Biochemist: A phenylalanine on the target's first strand sits beside a helix, in a site ringed by acidic residues. The target is a DUF6894 domain-containing protein from Rhizobium sp. BG4, and the design is a 91-residue minibinder.

Target sequence: MRYFFNVKSEAFDEIDKEGSDFPDVAAAHQEAVRSAREMVAELVLNDDRIDGMRYEIADEANEVVATVWFRDVLKLD

Starting binder: QEGGVSEEEVEELYRRLRFRLMVLIMRERLRQRARGGGGRISMSFIHRLIRQFKPYLESLEDFPPSIDPDEILREIIRRLIERLGIKVEPQ

Modelled complex:
């Protein structure tokens, strides 16, 4: 199935118009978490804010089926 | 003084653009991984980024008129890709 990886933040939104194919939402979510962790590392190095930033994963019906908050991808505990 | 873009100009524009460019580049890496490509991005994607951001640069009130937007965007994107450790398809 095709999933769209929209990036939302307080500063801007970047809507994914192309999408990517995954077997299911769990697989899409896992890759979004991986991507978000990589982005968070760069944001920390540049003293950027992380809160409010997230992937909103949409399906072909434009329904949001998963959300990955960047603040939640860190192991802080 | 003759030509090219000064390091100071590159750094200033880099700071202004890096967040949006990083998001787009790293999402493209996600897409390439999903296709089994190991997360390499293409020169065609880089050219699309340049086309996307060129009008934004040209609209900036303080954009130096002597700077070629294509040249500075290529340099900013190159620095960002290098910093992120993302592989580009060989030329």
């Amino acid at each position: 199935m095709r999933y769209f990886f929209n990036v939302k933040s307080e500063a801007f939104d970047e809507i994914d118009k192309e999408g990517s194919d995954f077997p299911d939402v769990a697989a899409a979510h896992q890759e979004a978490v991986r991507s978000a962790r990589e982005m968070v590392a760069e944001l920390v190095l540049n003293d950027d804010r992380i809160d409010g930033m997230r992937y909103e994963i949409a399906d072909e019906a434009n329904e949001v089926v998963a959300t990955v908050w960047f603040r939640d991808v860190l192991k802080l505990d | 003084q003759e030509g090219g873009v000064s390091e100071e100009e590159v750094e200033e524009l880099y700071r202004r653009l890096r967040f949006r460019l990083m998001v787009l580049i790293m999402r493209e890496r996600l897409r390439q991984r999903a296709r089994g490509g190991g997360g390499r991005i293409s020169m065609s994607f880089i050219h699309r980024l340049i086309r996307q951001f060129k009008p934004y640069l040209e609209s900036l009130e303080d954009f130096p008129p002597s700077i070629d937007p294509d040249e500075i965007l290529r340099e900013i994107i190159r620095r960002l890709i290098e910093r992120l450790g993302i592989k580009v398809e060989p030329q």

How do they meet?

Structural biologist: Binder helix 1 lies between the target's strands and helix, covering that phenylalanine, F5, while binder helix 3 touches target E42. All structures and binding effects here are computed, and only experiments could confirm them.

Biochemist: In the first step, do the binder mutations R27P and R29E sacrifice binding strength?

Structural biologist: Yes, predicted strength falls sharply, so both are dropped. Binder R27 hydrogen-bonds to the backbone of target F5 and E14, and R29 forms a salt bridge with target E38. The variant cannot be placed reliably. Proline probably disrupts the helix and those hydrogen bonds, while glutamate would face a like charge.

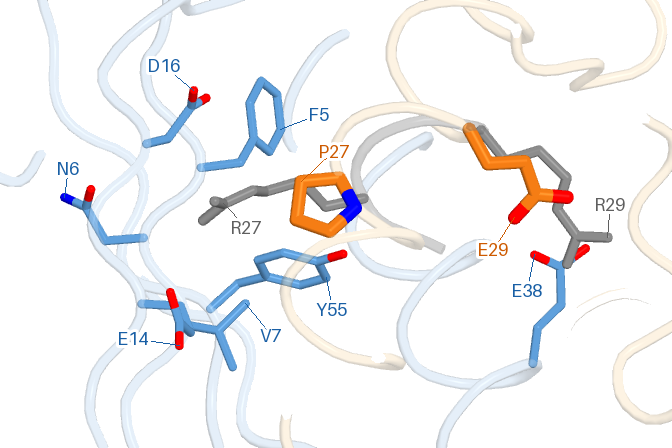
R27P and R29E overlaid on the earlier pose near target F5, E14 and E38, with old side chains gray, new ones orange and target residues blue. Only one of the repeated predictions is pictured each time, with dashes for its possible hydrogen bonds; some don't hold up in repeat predictions, and the text doesn't count them.

Biochemist: What is the expected effect of R27Q with L30I?

Structural biologist: They are expected to enhance binding, and both are kept. Glutamine retains the backbone hydrogen bonds to target F5 and E14 with less packing. Isoleucine keeps leucine's contacts with target F5, F22, E31 and S35 and adds Y55, suggesting that its branched shape fits this partly aromatic pocket. Binder R33 also gains a salt bridge to target E31. Either mutation could be responsible.

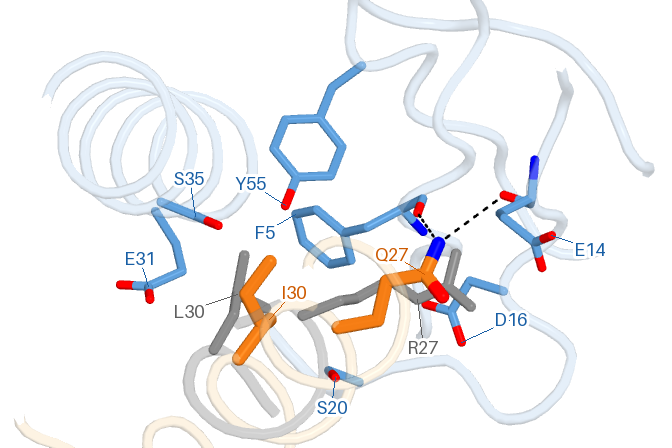
R27Q and L30I beside target F5, E14, E31, S35 and Y55.

Biochemist: Does Q27R with R83Y improve binding?

Structural biologist: No, predicted binding worsens, and neither is kept. Arginine at 27 makes the same backbone hydrogen bonds and adds packing against target F5. Tyrosine at 83 still touches target E42 but cannot make arginine's salt bridge. That loss is a plausible cause, though the reversion may contribute.

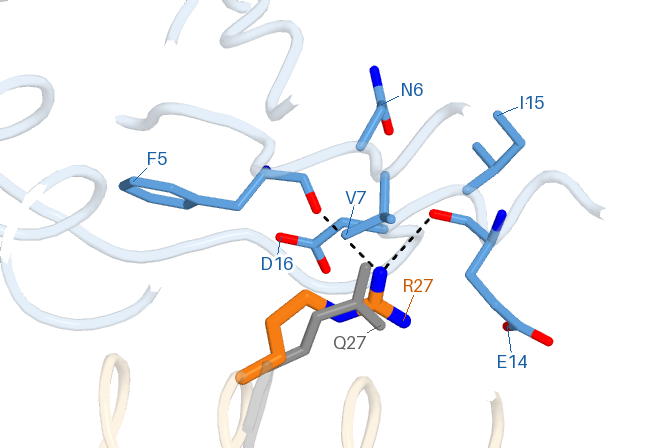
Q27R beside target F5, E14 and D16.

Biochemist: Does F19L with R31F impair binding?

Structural biologist: Yes, severely in the prediction, so both are discarded. Binder F19 rests against target F12, L43 and D48, while R31 pairs with target D16 and E18. The variant docks differently, with L19 against target F5, E31 and S35 and F31 lacking a lasting partner. Losing the salt bridges may release the helix from its original position.

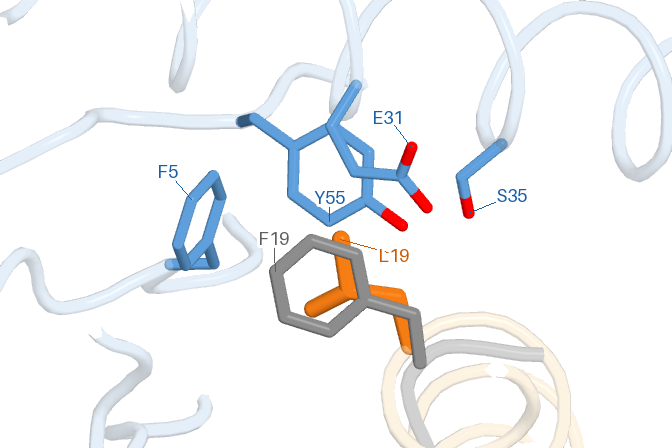
F19L near target F5, E31 and S35, with the two binders overlaid.

Biochemist: Would Y14R with Q27E leave binding unaffected?

Structural biologist: No, modelled binding drops steeply, and neither stays. Binder Y14 only grazes target E42, whereas Q27 bonds to the target's backbone. No reliable arrangement emerges for the variant. Glutamate lacks glutamine's hydrogen-bond donor and would sit near target E14 and D16, making it the likelier culprit.

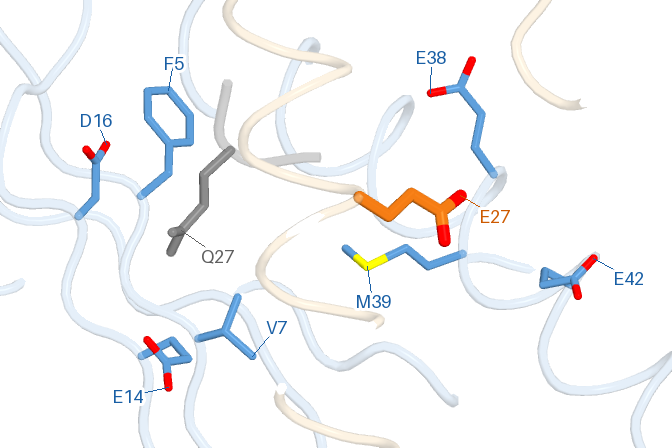
Q27E overlaid on the earlier pose near target F5, E14 and D16.

Biochemist: Is Q52E with I67L an improvement or a regression over the best design so far?

Structural biologist: Neither; it is predicted to perform on par and is not adopted. Position 52 in binder helix 2 and position 67 in a loop make no lasting target contact before or after. Binder M26 gains a contact with target S35, without evident benefit.

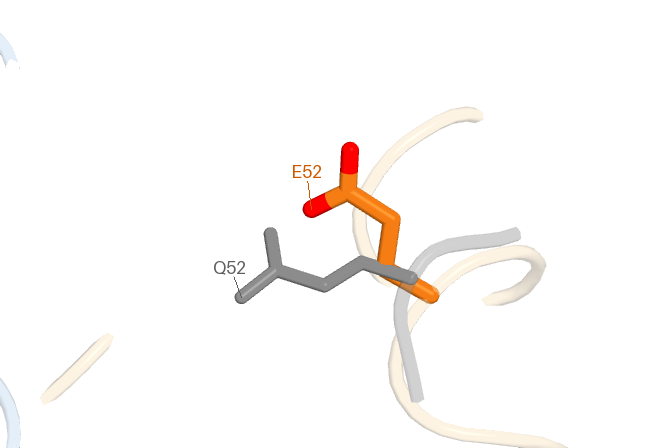
Q52E, with no target residue close enough to show.

Biochemist: Do Q27H and E28D cost binding strength?

Structural biologist: Yes, predicted strength falls, so both are rejected. Histidine keeps the backbone hydrogen bond to target F5 but loses the one to E14. Binder I30 also loses target Y55, and R31 loses its bridge to target D16. The shorter aspartate at 28 avoids the like charge of target E18, but any relief seems insufficient.

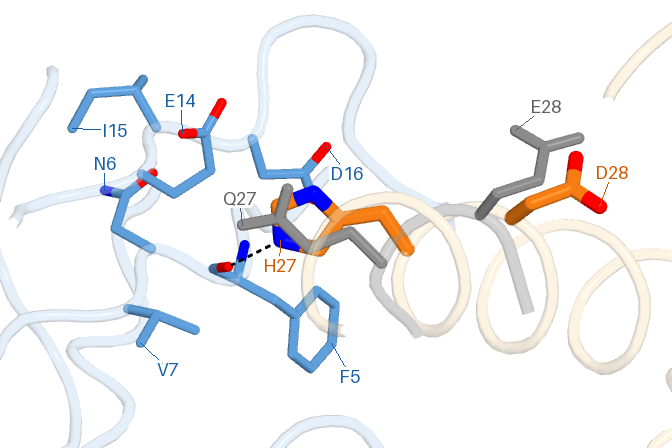
Q27H and E28D with target F5, E14 and D16.

Biochemist: Briefly, what should E75D do to binding?

Structural biologist: It is expected to enhance binding, and it joins R27Q and L30I in the best design so far. Neither acid at this position in binder helix 3 steadily touches the target, and elsewhere binder R18 loses its packing against target N46. The contacts do not explain the gain.

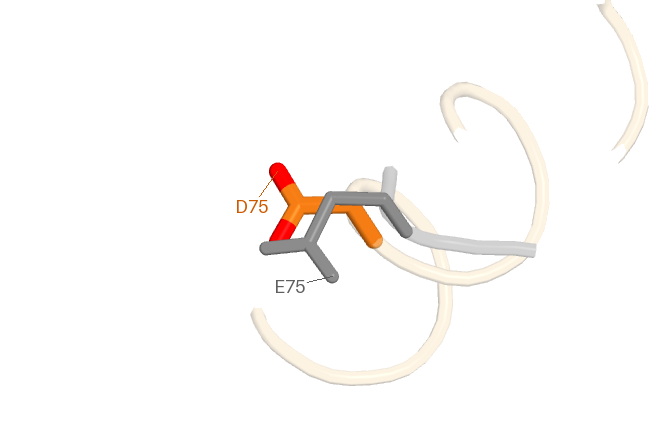
E75D, with no target residue near enough to appear.

Biochemist: Does F19I with M26A improve binding?

Structural biologist: Yes, in the prediction, and both carry forward. Isoleucine keeps phenylalanine's contacts with target F12, L43 and D48. Alanine stays against target M39 but gives up E38. Binder R15, R18 and V23 gain packing against target D48, N46 and M39 respectively, although R18 loses a bridge to target E42 and Q27 leaves target D16. Smaller side chains may let the helix settle better, but the step does not separate their effects.

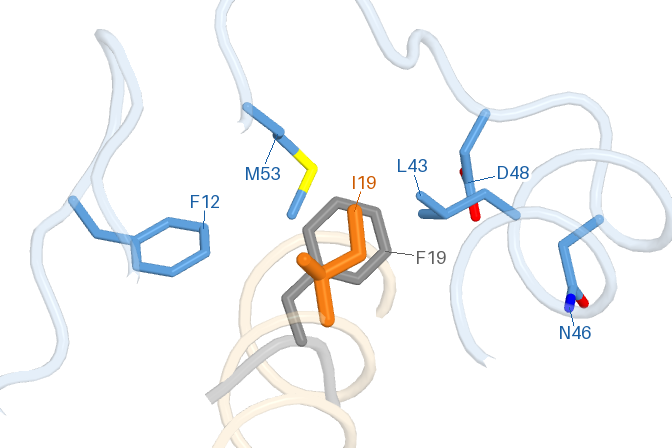
F19I among target F12, L43 and D48.

Biochemist: Does A34R with R35V impair binding?

Structural biologist: No, predicted binding is left intact, though neither is retained. Arginine at binder position 34 keeps alanine's contact with target F22 and adds a hydrogen bond to the backbone of target D21. Valine gives up a glancing contact with target E18. Binder I30 loses target Y55, possibly offsetting the new bond.

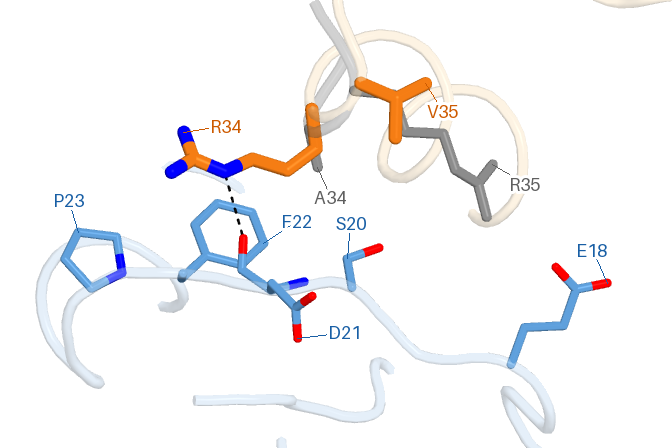
A34R and R35V near target E18, D21 and F22.

Biochemist: Is binding unaffected by R18S with V23W?

Structural biologist: No, it is predicted to drop, and both are set aside. Serine loses arginine's packing against target N46 and its salt bridge to D48. Valine at 23 touches target V7, F12, E14 and M39; tryptophan leaves M39 and spreads to K8, S9, D13 and M53. Binder I19 also loses target D48. The broader contact may not repay the lost charge pair, or the large ring may itself fit poorly.

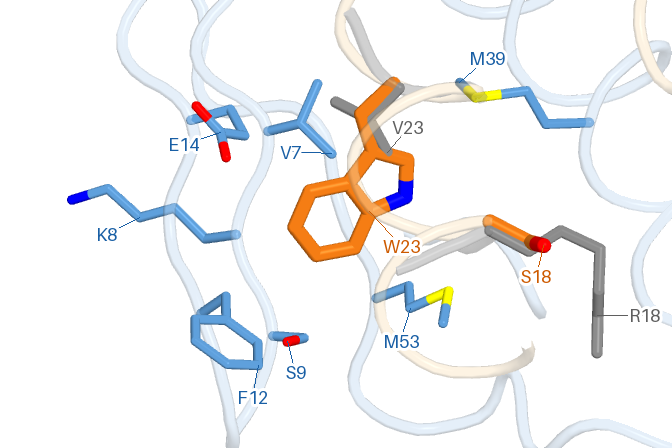
V23W and R18S with target V7, F12, E14, M39 and M53.

Biochemist: Is I19H with R35V an advance or a regression?

Structural biologist: Neither; computed binding is comparable, so I19 and R35 stay. Histidine keeps the contacts with target F12, L43 and D48 and adds a hydrogen bond to D48. Valine again loses the brush with target E18, and binder V23 loses target M39. The new bond may merely repay the cost of shielding a polar ring from water.

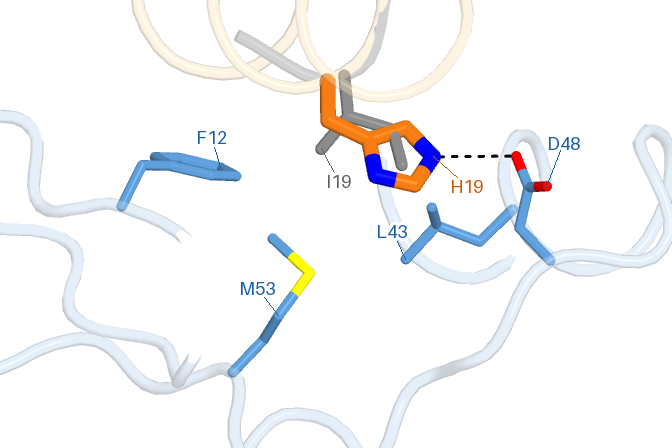
I19H beside target F12, L43 and D48.

Biochemist: Does R35A alone sacrifice binding strength?

Structural biologist: No, predicted strength is preserved, though the mutation is not adopted. Alanine removes arginine's faint contact with target E18, and binder V23 slips off target M39. This arginine appears to contribute little, despite the acid nearby.

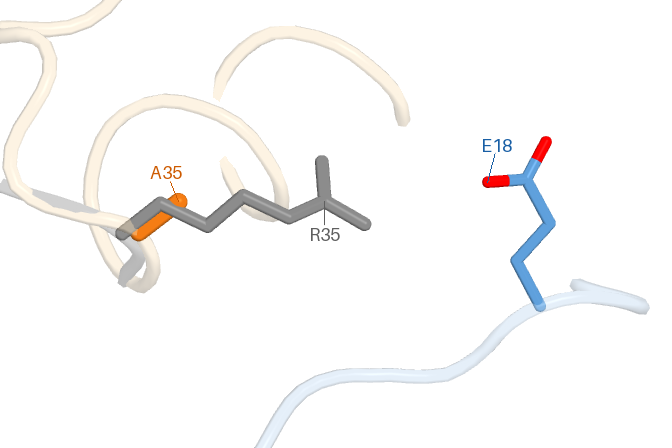
R35A near target E18.

Biochemist: What effect is expected from M22R with L80I?

Structural biologist: They are expected to diminish binding, so neither is kept. Binder M22 lies against target M39, E42 and L43. Arginine gains salt bridges to target E42 and D48 but loses L43, while isoleucine in helix 3 only skims target E42, where leucine packs. Binder V23 also loses target M39. New charge pairs apparently cannot replace the lost packing here.

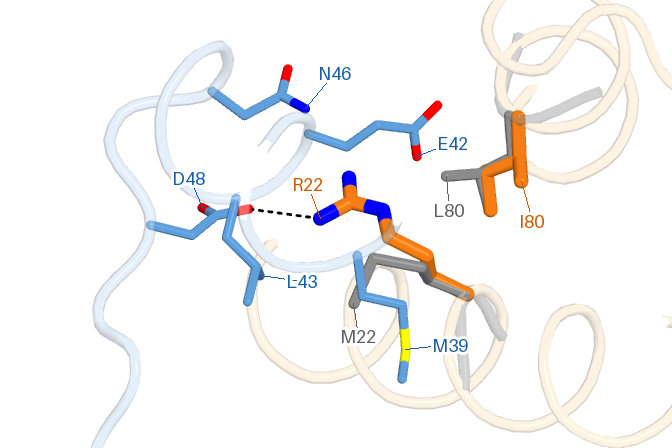
M22R and L80I with target M39, E42, L43 and D48.

Biochemist: Does V23E improve binding?

Structural biologist: No, it is roughly neutral in the prediction, and valine stays. Glutamate still touches target V7 and E14, but loses F12 and M39 and brings a like charge near E14. Binder I19 loses target F12, while Q27 regains target D16. The contacts do not readily explain this tolerance.

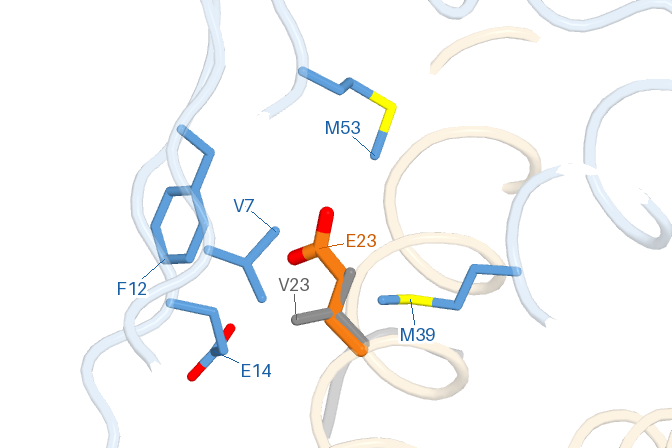
V23E among target V7, F12, E14 and M39.

Biochemist: Does I30F with R31Y impair binding?

Structural biologist: Yes, predicted binding is greatly impaired, and both are rejected. Binder I30 occupies the pocket lined by target F5, F22 and Y55, and R31 bridges to target D16 and E18. The variant sits differently, with F30 on target A11 and F12 and Y31 just reaching target D48. Phenylalanine may be too bulky for the pocket, and tyrosine cannot replace the positive charge.

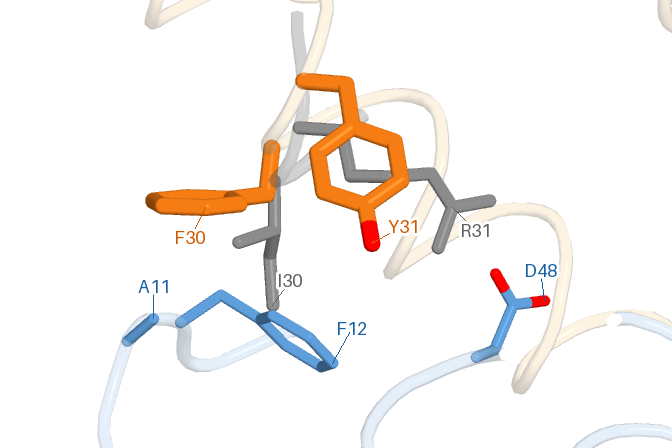
I30F and R31Y near target A11, F12 and D48, with the two binders overlaid.

Biochemist: Would L24I with A34N leave binding as it is?

Structural biologist: Yes, modelled binding is essentially unaffected, and neither carries forward. Isoleucine rests against target E14 just as leucine does. Asparagine keeps target F22, adds S20 and hydrogen-bonds to the backbone of D21. At this edge of the site, water may satisfy that backbone equally well.

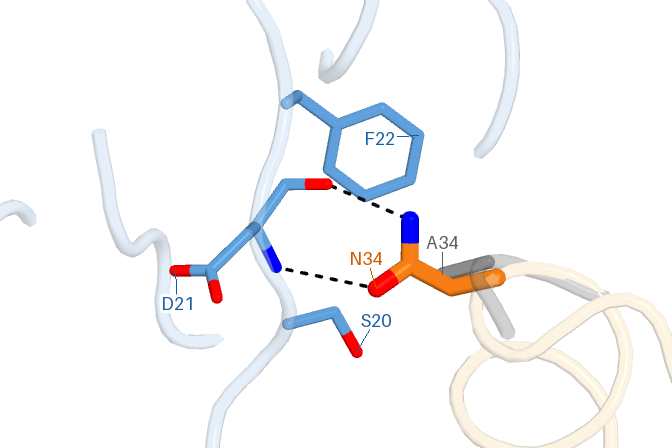
A34N beside target S20, D21 and F22.

Biochemist: Is R20L with A34F an improvement or a regression?

Structural biologist: A predicted regression, so the best design so far stands. Binder R20 lies against target F12 and pairs with target E14; leucine only touches E14. Phenylalanine keeps target F22 and adds D21. Because position 34 accepts other larger residues, losing R20 is the likelier cause, though the ring could contribute.

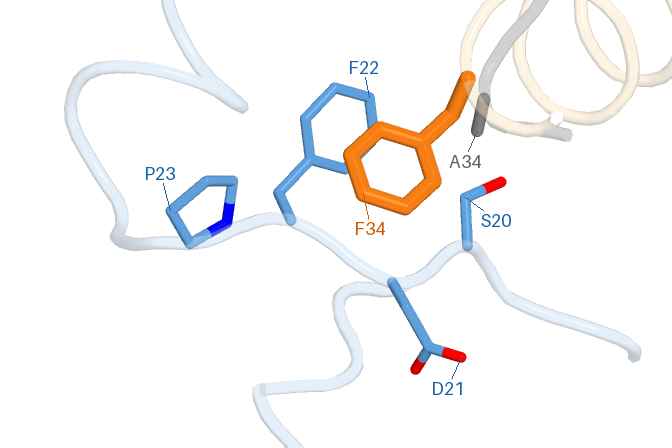
A34F beside target S20, D21, F22 and P23.

Biochemist: Do R29E and L84T sacrifice binding strength?

Structural biologist: Yes, the predicted loss is large, and both are dropped. Glutamate at 29 loses arginine's salt bridge to target E38, and binder R33 loses its own bridge to that acid. Binder R15 and R83 also lose packing against target D48 and E42 respectively. Position 84 touches the target only lightly before and after, which points toward the charge reversal without isolating it.

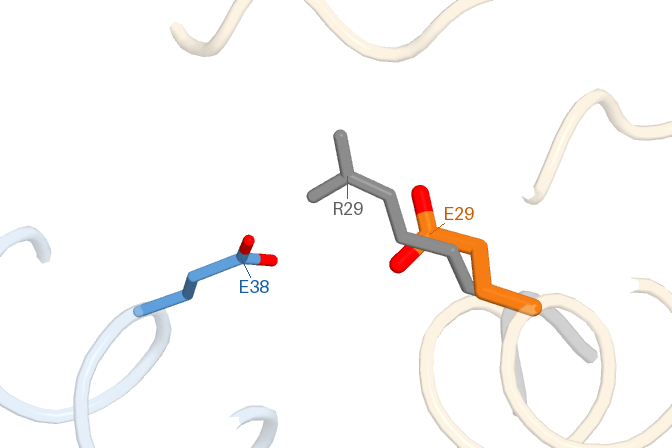
R29E near target E38.

Biochemist: Which design is best overall?

Structural biologist: The one carrying F19I, M26A, R27Q, L30I and E75D. It is predicted to bind far better than the start, with a confidently modelled interface.

Final binder: QEGGVSEEEVEELYRRLRIRLMVLIAQERIRQRARGGGGRISMSFIHRLIRQFKPYLESLEDFPPSIDPDEILRDIIRRLIERLGIKVEPQ

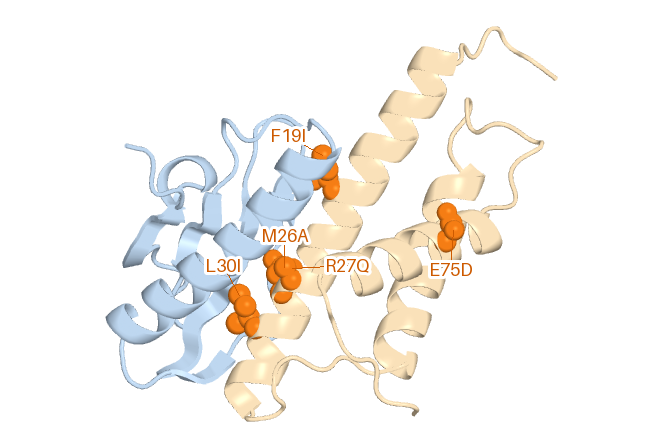
The final complex, with the target pale blue, the binder pale orange and side chains that differ from the start as orange spheres.

Biochemist: What does this target want from a binder?

Structural biologist: The predictions favor a helix with modestly sized nonpolar side chains along its contact face: I19 against target F12 and L43, M22 and A26 against target M39, and I30 among target F5, F22 and Y55. At binder position 27, they favor glutamine, a neutral side chain that hydrogen-bonds to the backbone of both target F5 and E14.

Around that core, they favor arginines facing the target's acids: binder R18 with D48, R20 with E14, R29 with E38, R31 with D16 and E18, R33 with E31 and E38, and R83 with E42. Binder positions 34 and 35 look more permissive, and extra hydrogen bonds from 19 or 34 bring no evident gain.

The predictions disfavor removing or reversing those paired charges, proline, glutamate or histidine at 27, arginine at 22, and large rings at 23, 30 or 31. Most of these mutations come in pairs, so the preference at any single position remains an inference.